The target is the YlxP-like protein of Listeria kieliensis.

Target sequence: MIIRAVAAEWIIHDAMNLKEKRSVLKRVLTRTRQKYNVSIAETAFKEKWQRTEVSFAVVSDTRVQCEKETEQVLSFLDSFPEWERIKTEADWV

Starting nanobody, numbered sequentially along the chain: QVQLQESGGGLVQPGGSLRLSCAASGRTSNTISGSWFRQAPGKEREFVATARVATGRTFYADSVQGRFTVSRDNAKNTVYLQMNSLKPEDTAVYYCAIKVLQPGGFAPTYWGQGTQVTVSS

The predicted pose of the binder on its target:
């Protein structure tokens, strides 16, 4: 059992209140869960309107497969127009 | 379909300045942001700065806030990074990235090849 955990921080440049931020996050998390078999959630900065941390975990039988799926999920997350990734930390669990 | 070319890197003494340029060509008409990242040897690529096209809003990593300025010339499809008060820890390959809005509402990121910045005596 191989697990890679990823924590990524994002800036939501144009969010002008928490409602706008949470709308962006809801859509991002929902679409990511629909496309990828990952556990994903907001894990920090929940009360900041232009900043968030989104973390996810990938499980597989090899490190190569975990790294491949991690890159696919990050690339998909990066493709949302409302935000920009500003920090990424990844670990083996 | 999108090509990015960085320029302006080089060797500079601590306290010096450099201006990086990133010219974008190809299918760039729906560019929504221009950003700079950097990667030092043995480290992960890290965010430096970003500018939003529509609003002009900018955001900087804490490590460069107050020293670096990101800007964009929309007519030339060019993103700039003005780097002042350079420190040895700013030594890295600097990458330009742009997001281009696509049909379907996603904005994939396109990356340049990188330009080396070395801050040393």
């Amino acid at each position: 059992m191989i697990i890679r955990a990823v924590a990524a921080e994002w800036i939501i440049h144009d969010a002008m209140n928490l409602k706008e931020k949470r709308s962006v996050l809801k859509r991002v998390l929902t679409r990511t869960r629909q496309k990828y078999n990952v556990s994903i959630a907001e894990t920090a900065f929940k009360e900041k309107w232009q900043r968030t941390e989104v973390s996810f975990a990938v499980v597989s039988d090899t490190r190569v497969q975990c790294e491949k799926e991690t890159e696919q999920v990050l690339s998909f997350l990066d493709s949302f127009p409302e935000w920009e990734r500003i920090k990424t930390e990844a670990d083996w669990v | 379909q999108v090509q990015l070319q960085e320029s302006g890197g080089g060797l500079v003494q601590p306290g010096g300045s450099l201006r990086l340029s990133c010219a974008a060509s190809g299918r760039t008409s729906n560019t929504i942001s221009g950003s700079w990242f950097r990667q030092a040897p043995g480290k992960e690529r890290e965010f430096v700065a970003t500018a939003r096209v529509a609003t002009g809003r900018t955001f900087y990593a804490d490590s460069v806030q107050g020293r670096f300025t990101v800007s964009r010339d929309n007519a030339k499809n060019t993103v700039y990074l003005q780097m002042n008060s350079l420190k040895p820890e700013d030594t890295a390959v600097y990458y330009c990235a742009i997001k281009v809005l696509q049909p379907g509402g996603f904005a994939p990121t396109y990356w340049g090849q990188g330009t080396q910045v070395t801050v040393s005596s």

All structures and binding outcomes here are computed predictions, and none has been measured in an experiment.

## Candidate 1: I32M+R57H

The starting design is the first reference. Its Ile32, in CDR1, rests on target Pro81, and its Arg57, in CDR2, forms a salt bridge with target Asp14. Of the two designs, neither is predicted to bind better, so the reference stays. Met32 keeps the proline contact, while His57 trades the salt bridge for a hydrogen bond to the backbone of target His13, perhaps an even exchange.

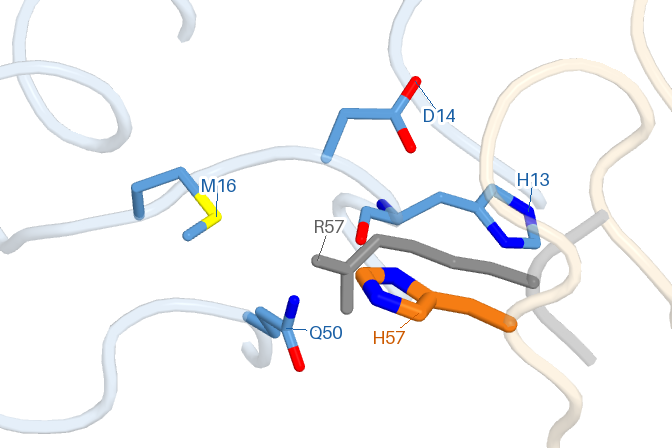
R57H near target His13, Asp14, Met16 and Gln50, with the old side chain gray, the new one orange and target residues blue. In every panel, a dashed line is a polar contact in that particular model; the text goes by what most predictions agree on, which may be fewer bonds.

## Candidate 2: S33Y+T109Y

Binder Ser33, in CDR1, hydrogen-bonds to target Glu84, and Thr109, in CDR3, grazes target Asp78. The swaps leave the nanobody a stronger predicted binder, and this becomes the reference.

Tyr33 lies against target His13 and Glu84 and hydrogen-bonds to the backbone of Pro81 and Glu82. Binder Tyr109 and Thr50 both gain hydrogen bonds to Glu84, although binder Arg52 loses its bond to Pro81. Tyrosine probably suits this surface because its ring covers area while its hydroxyl reaches polar partners.

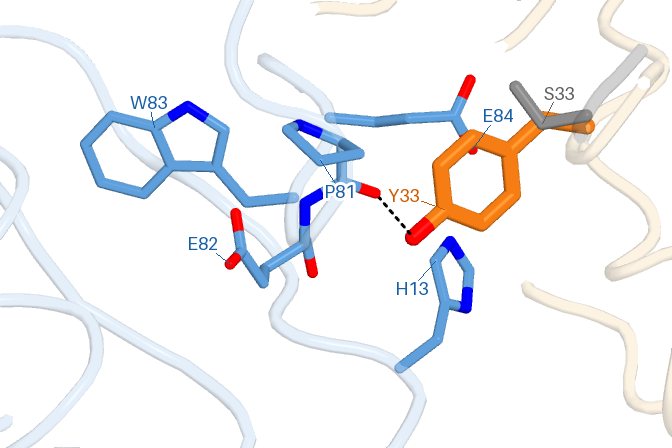
S33Y among target His13, Pro81, Glu82, Trp83 and Glu84.

## Candidate 3: R52T+R57D+F106Y+Y109D

In CDR2, Arg52 pairs with target Asp14, and Arg57 bonds to target His13 and Gln50. In CDR3, Phe106 lies on target Phe76, Ser79 and Phe80, and Tyr109 bonds to target Glu84. The change seems to hurt predicted binding badly, and the variant cannot be placed reliably. Removing arginines and adding aspartates plausibly sets the binder against an acidic surface.

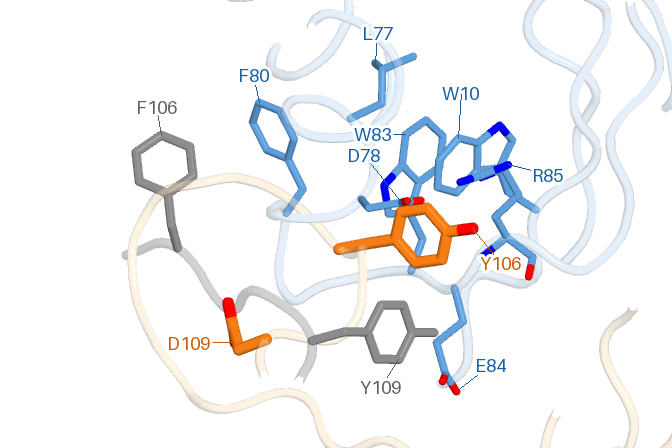
F106Y and Y109D laid onto the reference pose, near target Asp78, Phe80, Trp83 and Glu84.

## Candidate 4: I32L+T55S+V100I+F106Y

Binder Ile32 touches target Pro81, Thr55 brushes target Asp14, Val100 has no lasting contact, and Phe106 covers target Phe76, Ser79 and Phe80. With these swaps in place, predicted binding rises, giving a new reference.

Tyr106 keeps the ring's contacts and adds a hydrogen bond to target Arg31. Leu32 stays on Pro81, now joined by binder Tyr33, while Ser55 and Ile100 make no steady contact. The added bond and packing may explain the gain, but no swap is isolated.

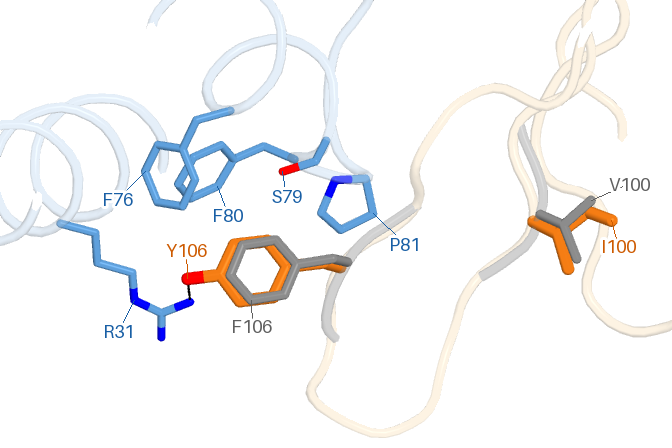
F106Y and V100I with target Arg31, Phe76, Ser79, Phe80 and Pro81.

## Candidate 5: Y33F+R57Y

Binder Tyr33 contacts target His13, Pro81 and Glu84 and bonds to the backbone of Pro81 and Glu82, while Arg57 bonds to the His13 backbone. The predicted interaction suffers in this variant. Phe33 still meets His13 and Glu84 but, lacking a hydroxyl, makes no backbone bonds, and Tyr57 merely leans on His13. Packing apparently does not replace the lost hydrogen bonds.

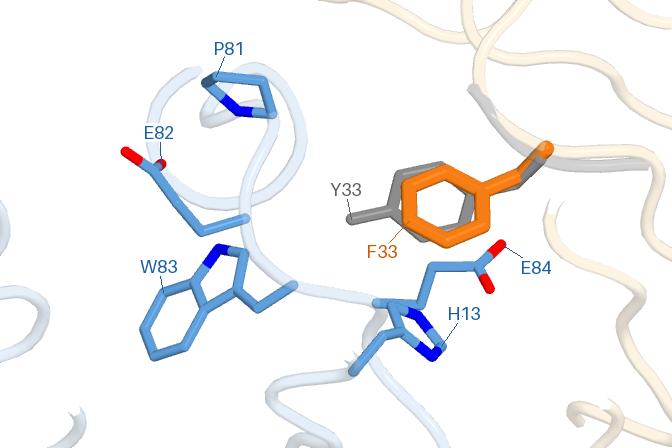
Y33F beside target His13, Pro81, Glu82, Trp83 and Glu84.

## Candidate 6: S55T+P108L

Binder Ser55, in CDR2, has no steady partner, and Pro108, in CDR3, skims target Ser79. Versus the reference, this variant is probably the stronger binder in the prediction, and both swaps are carried forward.

The restored Thr55 grazes target Asp14, Leu108 makes no lasting contact, and binder Tyr106 loses its hold on target Arg31, Phe76 and Ser79. These contacts do not explain the gain, though removing a proline may let CDR3 settle differently.

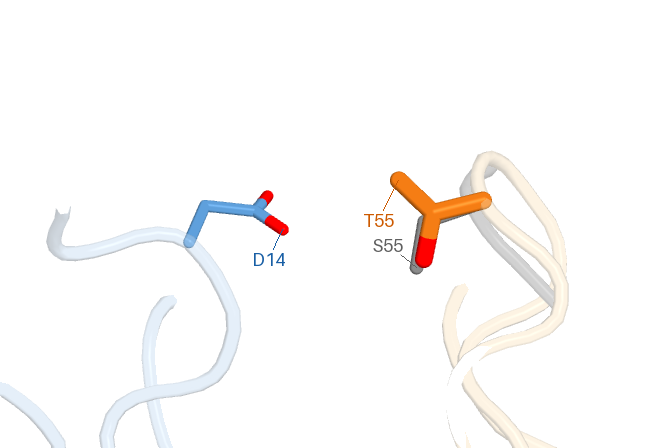
S55T next to target Asp14.

## Candidate 7: Y33T+S35A+R57K+K99Y

Binder Tyr33 spans target His13, Pro81 and Glu84, Ser35 bonds to Glu84, and Arg57 holds His13 and Asp14. Lys99, in CDR3, bonds to the backbone of target Asp78, Phe80 and Trp83. Of the two designs, the reference is by far the better predicted binder, and the variant finds no dependable pose. A lysine's charged tip can serve several backbone carbonyls at once, which tyrosine cannot, but other losses share the blame.

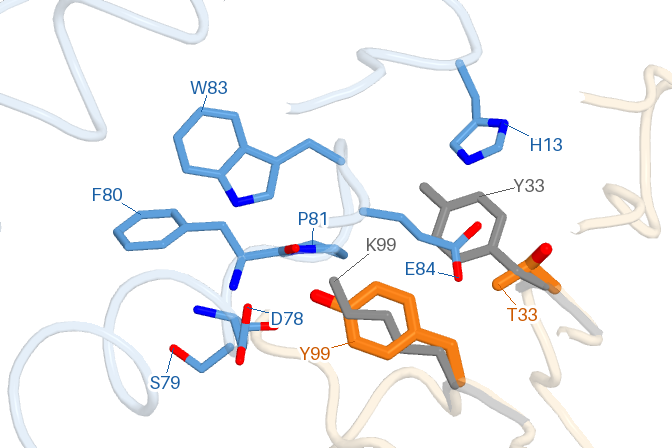
K99Y and Y33T laid onto the reference pose, near target His13, Asp78, Phe80, Trp83 and Glu84.

## Candidate 8: F59W+Y109H

Binder Phe59, in CDR2, lies across target Ile11 and Ile86, and Tyr109 both presses on and bonds to target Glu84. The swaps leave a weaker predicted binder. His109 preserves the Glu84 contacts, but Trp59 leaves Ile86 for His13. Binder Lys99 gains a salt bridge to Glu84, while Tyr33, Thr50 and Arg57 lose hydrogen bonds. The larger ring may unsettle its neighbors.

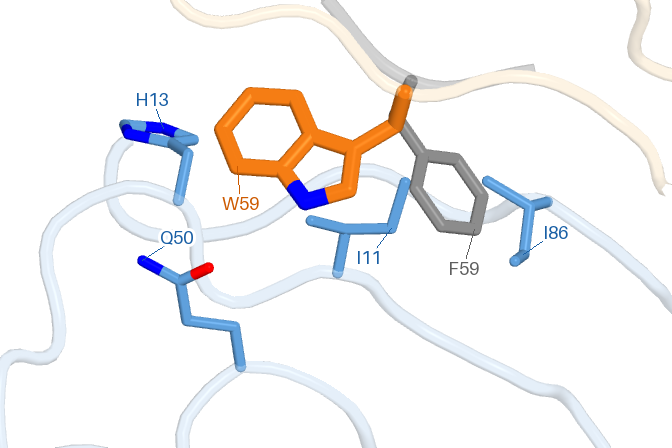
F59W with target Ile11, His13, Gln50 and Ile86.

## Candidate 9: T50I+R57G+F59E+Y106P

Binder Thr50 touches target His13 and bonds to Glu84, Arg57 holds His13 and Asp14, Phe59 covers Ile11 and Ile86, and Tyr106 grazes Ser79. The change seems to hurt greatly, with no trustworthy complex predicted. Likely causes include stripping polar partners from the target's acids and putting a charge against its isoleucines.

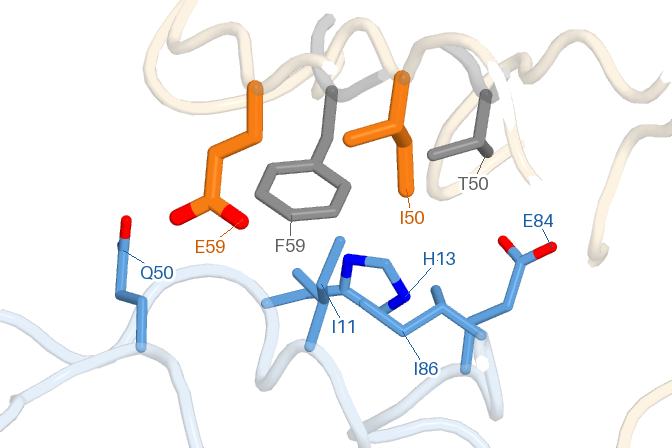
T50I and F59E with target Ile11, His13, Gln50, Glu84 and Ile86.

## Candidate 10: K99H+Y109L

Binder Lys99 bonds to the backbone of target Asp78, Phe80 and Trp83, and Tyr109 to the Glu84 side chain. With these swaps in place, predicted binding falls steeply. His99 only brushes Asp78 and Trp83, Leu109 has no steady partner, and binder Phe59 slips off target Ile86. Histidine probably lacks lysine's reach and charge, and leucine has no hydrogen bond to offer.

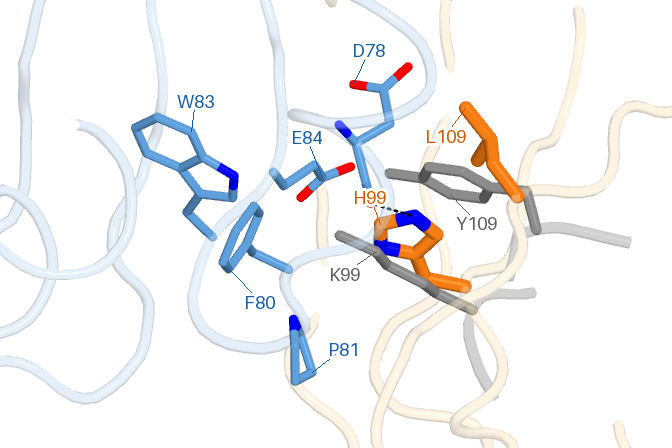
K99H and Y109L near target Asp78, Phe80, Pro81, Trp83 and Glu84.

## Candidate 11: Y106F+Y109K

Binder Tyr106 lightly touches target Ser79, while Tyr109 rests on and bonds to target Glu84. The predicted interaction suffers severely. Phe106 behaves much like the tyrosine, but Lys109 misses Glu84 and only grazes target Arg85. Position 109 is thus the likelier cause, and an opposite charge nearby does not guarantee a salt bridge.

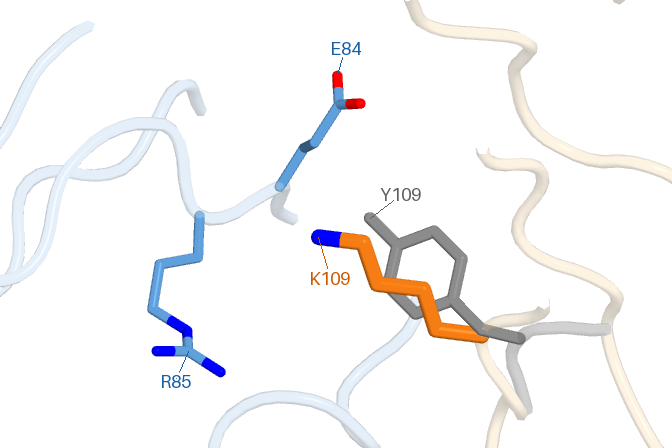
Y109K beside target Glu84 and Arg85.

## Candidate 12: L32I+G34A+P103E+Y109R

Binder Leu32 sits on target Pro81, Gly34 and Pro103 have no stable contacts, and Tyr109 engages target Glu84. Versus the reference, the variant is predicted to be much the weaker binder. Ile32 keeps Pro81, and Ala34 and Glu103 remain uninvolved. Arg109 and binder Lys99 form salt bridges to Glu84, but binder Tyr33 and Thr50 lose hydrogen bonds. Charge pairing seems not to compensate, although altered loop shape could also contribute.

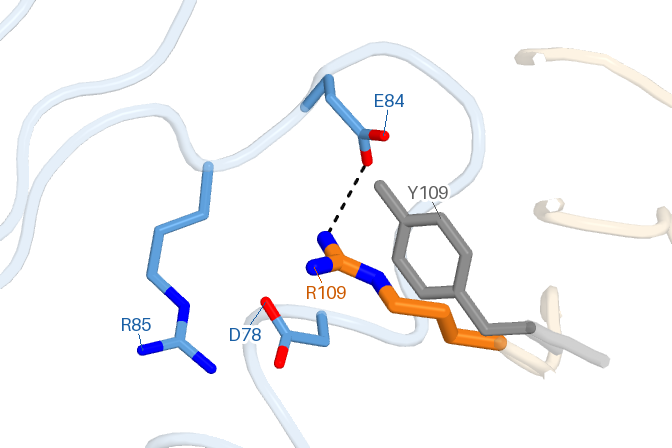
Y109R with target Asp78, Glu84 and Arg85.

## Candidate 13: N30G+T55S

Binder Asn30, in CDR1, makes no lasting contact, and Thr55 skims target Asp14. Of the two designs, the reference is predicted to bind far better. Gly30 and Ser55 leave the contacts essentially unchanged, so these offer no explanation. Ser55 was present in an earlier gain, which casts some suspicion on glycine loosening CDR1.

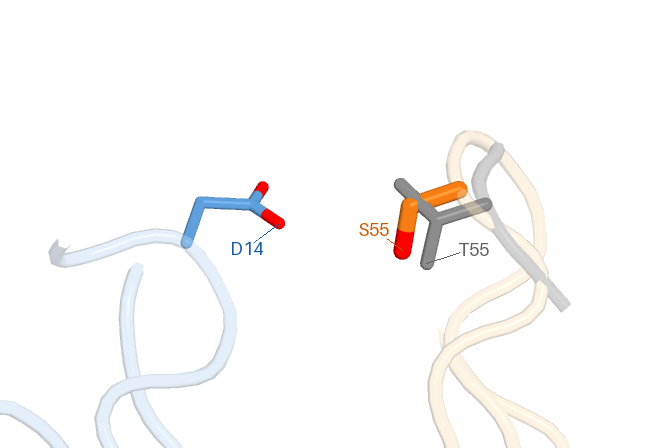
T55S next to target Asp14.

## Candidate 14: S35Y+K99A+Y106N+Y109R

Binder Ser35 and Tyr109 bond to target Glu84, Lys99 holds the backbone of target Asp78, Phe80 and Trp83, and Tyr106 brushes target Ser79. The swaps leave a far weaker predicted binder. Ala99 loses contact, and Arg109 takes over its bonds to Asp78 and Trp83. Asn106 meets Ser79, while Tyr35 touches Glu84 without bonding. The arginine's partial rescue probably comes at the expense of Glu84.

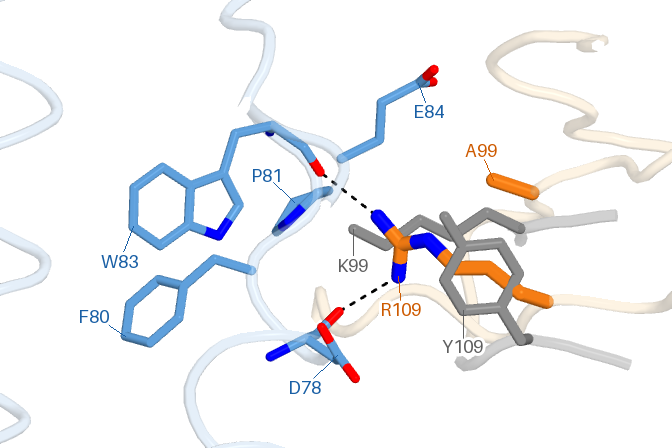
Y109R and K99A near target Asp78, Phe80, Pro81, Trp83 and Glu84.

## Candidate 15: R52K+R57N+F59I+L101F

Binder Arg52 and Arg57 both contact target His13 and pair with Asp14. Phe59 covers target Ile11 and Ile86, and Leu101, in CDR3, touches target Pro81. The change seems to hurt predicted binding considerably. Lys52 keeps the salt bridge but loses His13, Asn57 disengages, and Ile59 reaches only Ile11, while Phe101 stays on Pro81. Thinner coverage by CDR2 is the likely cost.

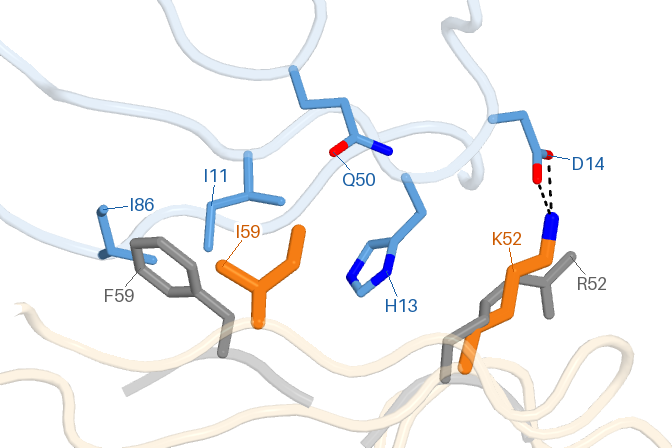
R52K and F59I with target Ile11, His13, Asp14, Gln50 and Ile86.

## Candidate 16: R52N+F59H+G105V+Y106W

Binder Arg52 touches target His13 and pairs with Asp14, and Phe59 spans target Ile11 and Ile86. Gly105 and Tyr106 graze target Pro81 and Ser79, respectively. With these swaps in place, predicted binding falls. Asn52 offers Asp14 only a neutral hydrogen bond, and His59 exchanges Ile86 for target Gln50. Val105 and Trp106 remain marginal, so the CDR2 losses probably matter more.

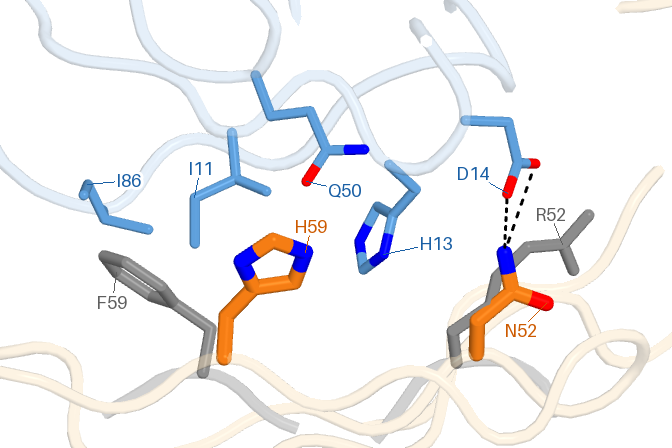
F59H and R52N with target Ile11, His13, Asp14, Gln50 and Ile86.

## Candidate 17: L32Y+Y33I+T50A+F59Y

Binder Leu32 meets target Pro81, Tyr33 spans His13, Pro81 and Glu84, Thr50 bonds to Glu84, and Phe59 covers Ile11 and Ile86. The predicted interaction suffers greatly. Tyr32 picks up a backbone bond to Pro81, but Ile33 retains only His13, Ala50 scarcely reaches Glu84, and Tyr59 loses Ile86. A tyrosine moved one position along apparently cannot offset these losses.

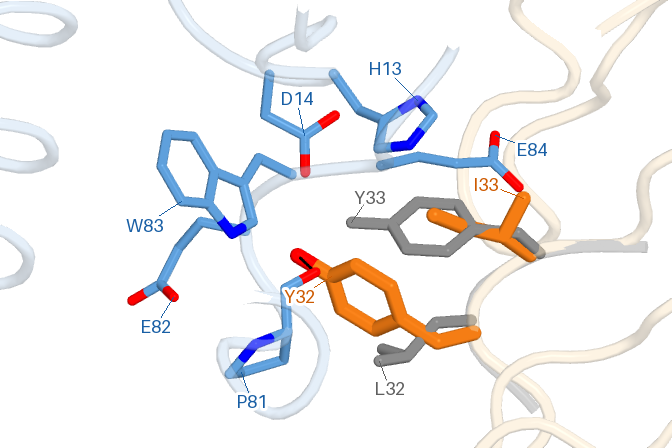
Y33I and L32Y near target His13, Pro81, Glu82 and Glu84.

## Candidate 18: Y33D+L101Q+G105N+Y109S

Binder Tyr33 and Tyr109 both lie against target Glu84, while Tyr33, Leu101 and, faintly, Gly105 touch target Pro81. Versus the reference, the variant is expected to be a far weaker binder. Gln101 keeps Pro81 and Asn105 stays peripheral, but Ser109 loses contact and Asp33 brings a negative charge close to Glu84. Binder Ser35 and Thr50 also lose their bonds to it, suggesting that repulsion and the missing rings dismantle this site.

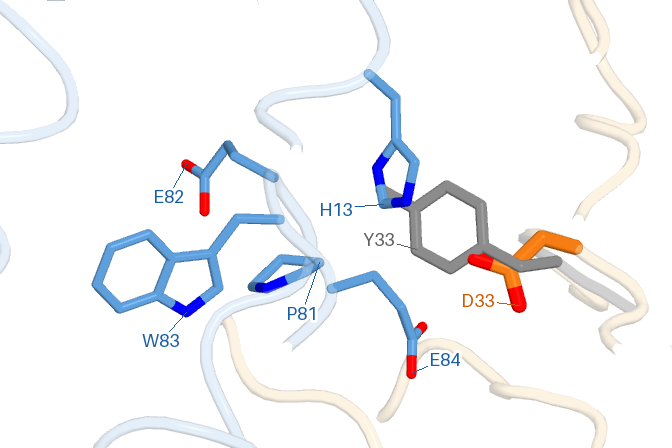
Y33D among target His13, Pro81, Glu82, Trp83 and Glu84.

## What the target wants

The best design is candidate 6, which carries I32L+S33Y+V100I+F106Y+P108L+T109Y. It is predicted to bind far better than the start, with a confidently modelled interface.

Final sequence: QVQLQESGGGLVQPGGSLRLSCAASGRTSNTLYGSWFRQAPGKEREFVATARVATGRTFYADSVQGRFTVSRDNAKNTVYLQMNSLKPEDTAVYYCAIKILQPGGYALYYWGQGTQVTVSS

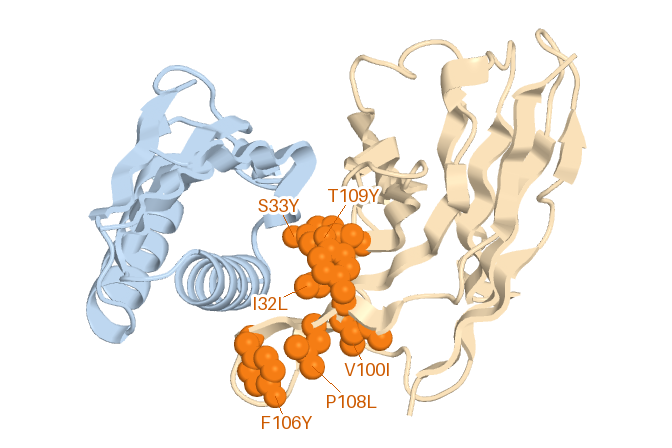
The final complex, with the target pale blue, the binder pale orange and side chains that differ from the start as orange spheres.

Because swaps always came in groups, preferences at single positions are inferences. Around target Glu84, the predictions favor neutral hydrogen-bond donors: small hydroxyl side chains at binder positions 35 and 50, and tyrosines at 33 and 109. Tyr33 also ties in target His13 and Pro81. They favor Lys99 for the backbone of target Asp78, Phe80 and Trp83, and Arg52 for target Asp14, supported by Arg57, although histidine at 57 was tolerated early on.

For packing, the predictions favor Phe59 over target Ile11 and Ile86, with framework Phe47 also on Ile86. Binder Leu32, Leu101 and Ala107 surround target Pro81, and Ala107 adds a backbone bond to target Ser79.

The predictions disfavor acidic side chains facing Asp14 or Glu84, lysine or arginine in place of Tyr109, and any tested replacement of Tyr33, Lys99 or Phe59. They also counsel care with loop residues that hardly touch the target, since swaps there accompanied both a gain and a large loss.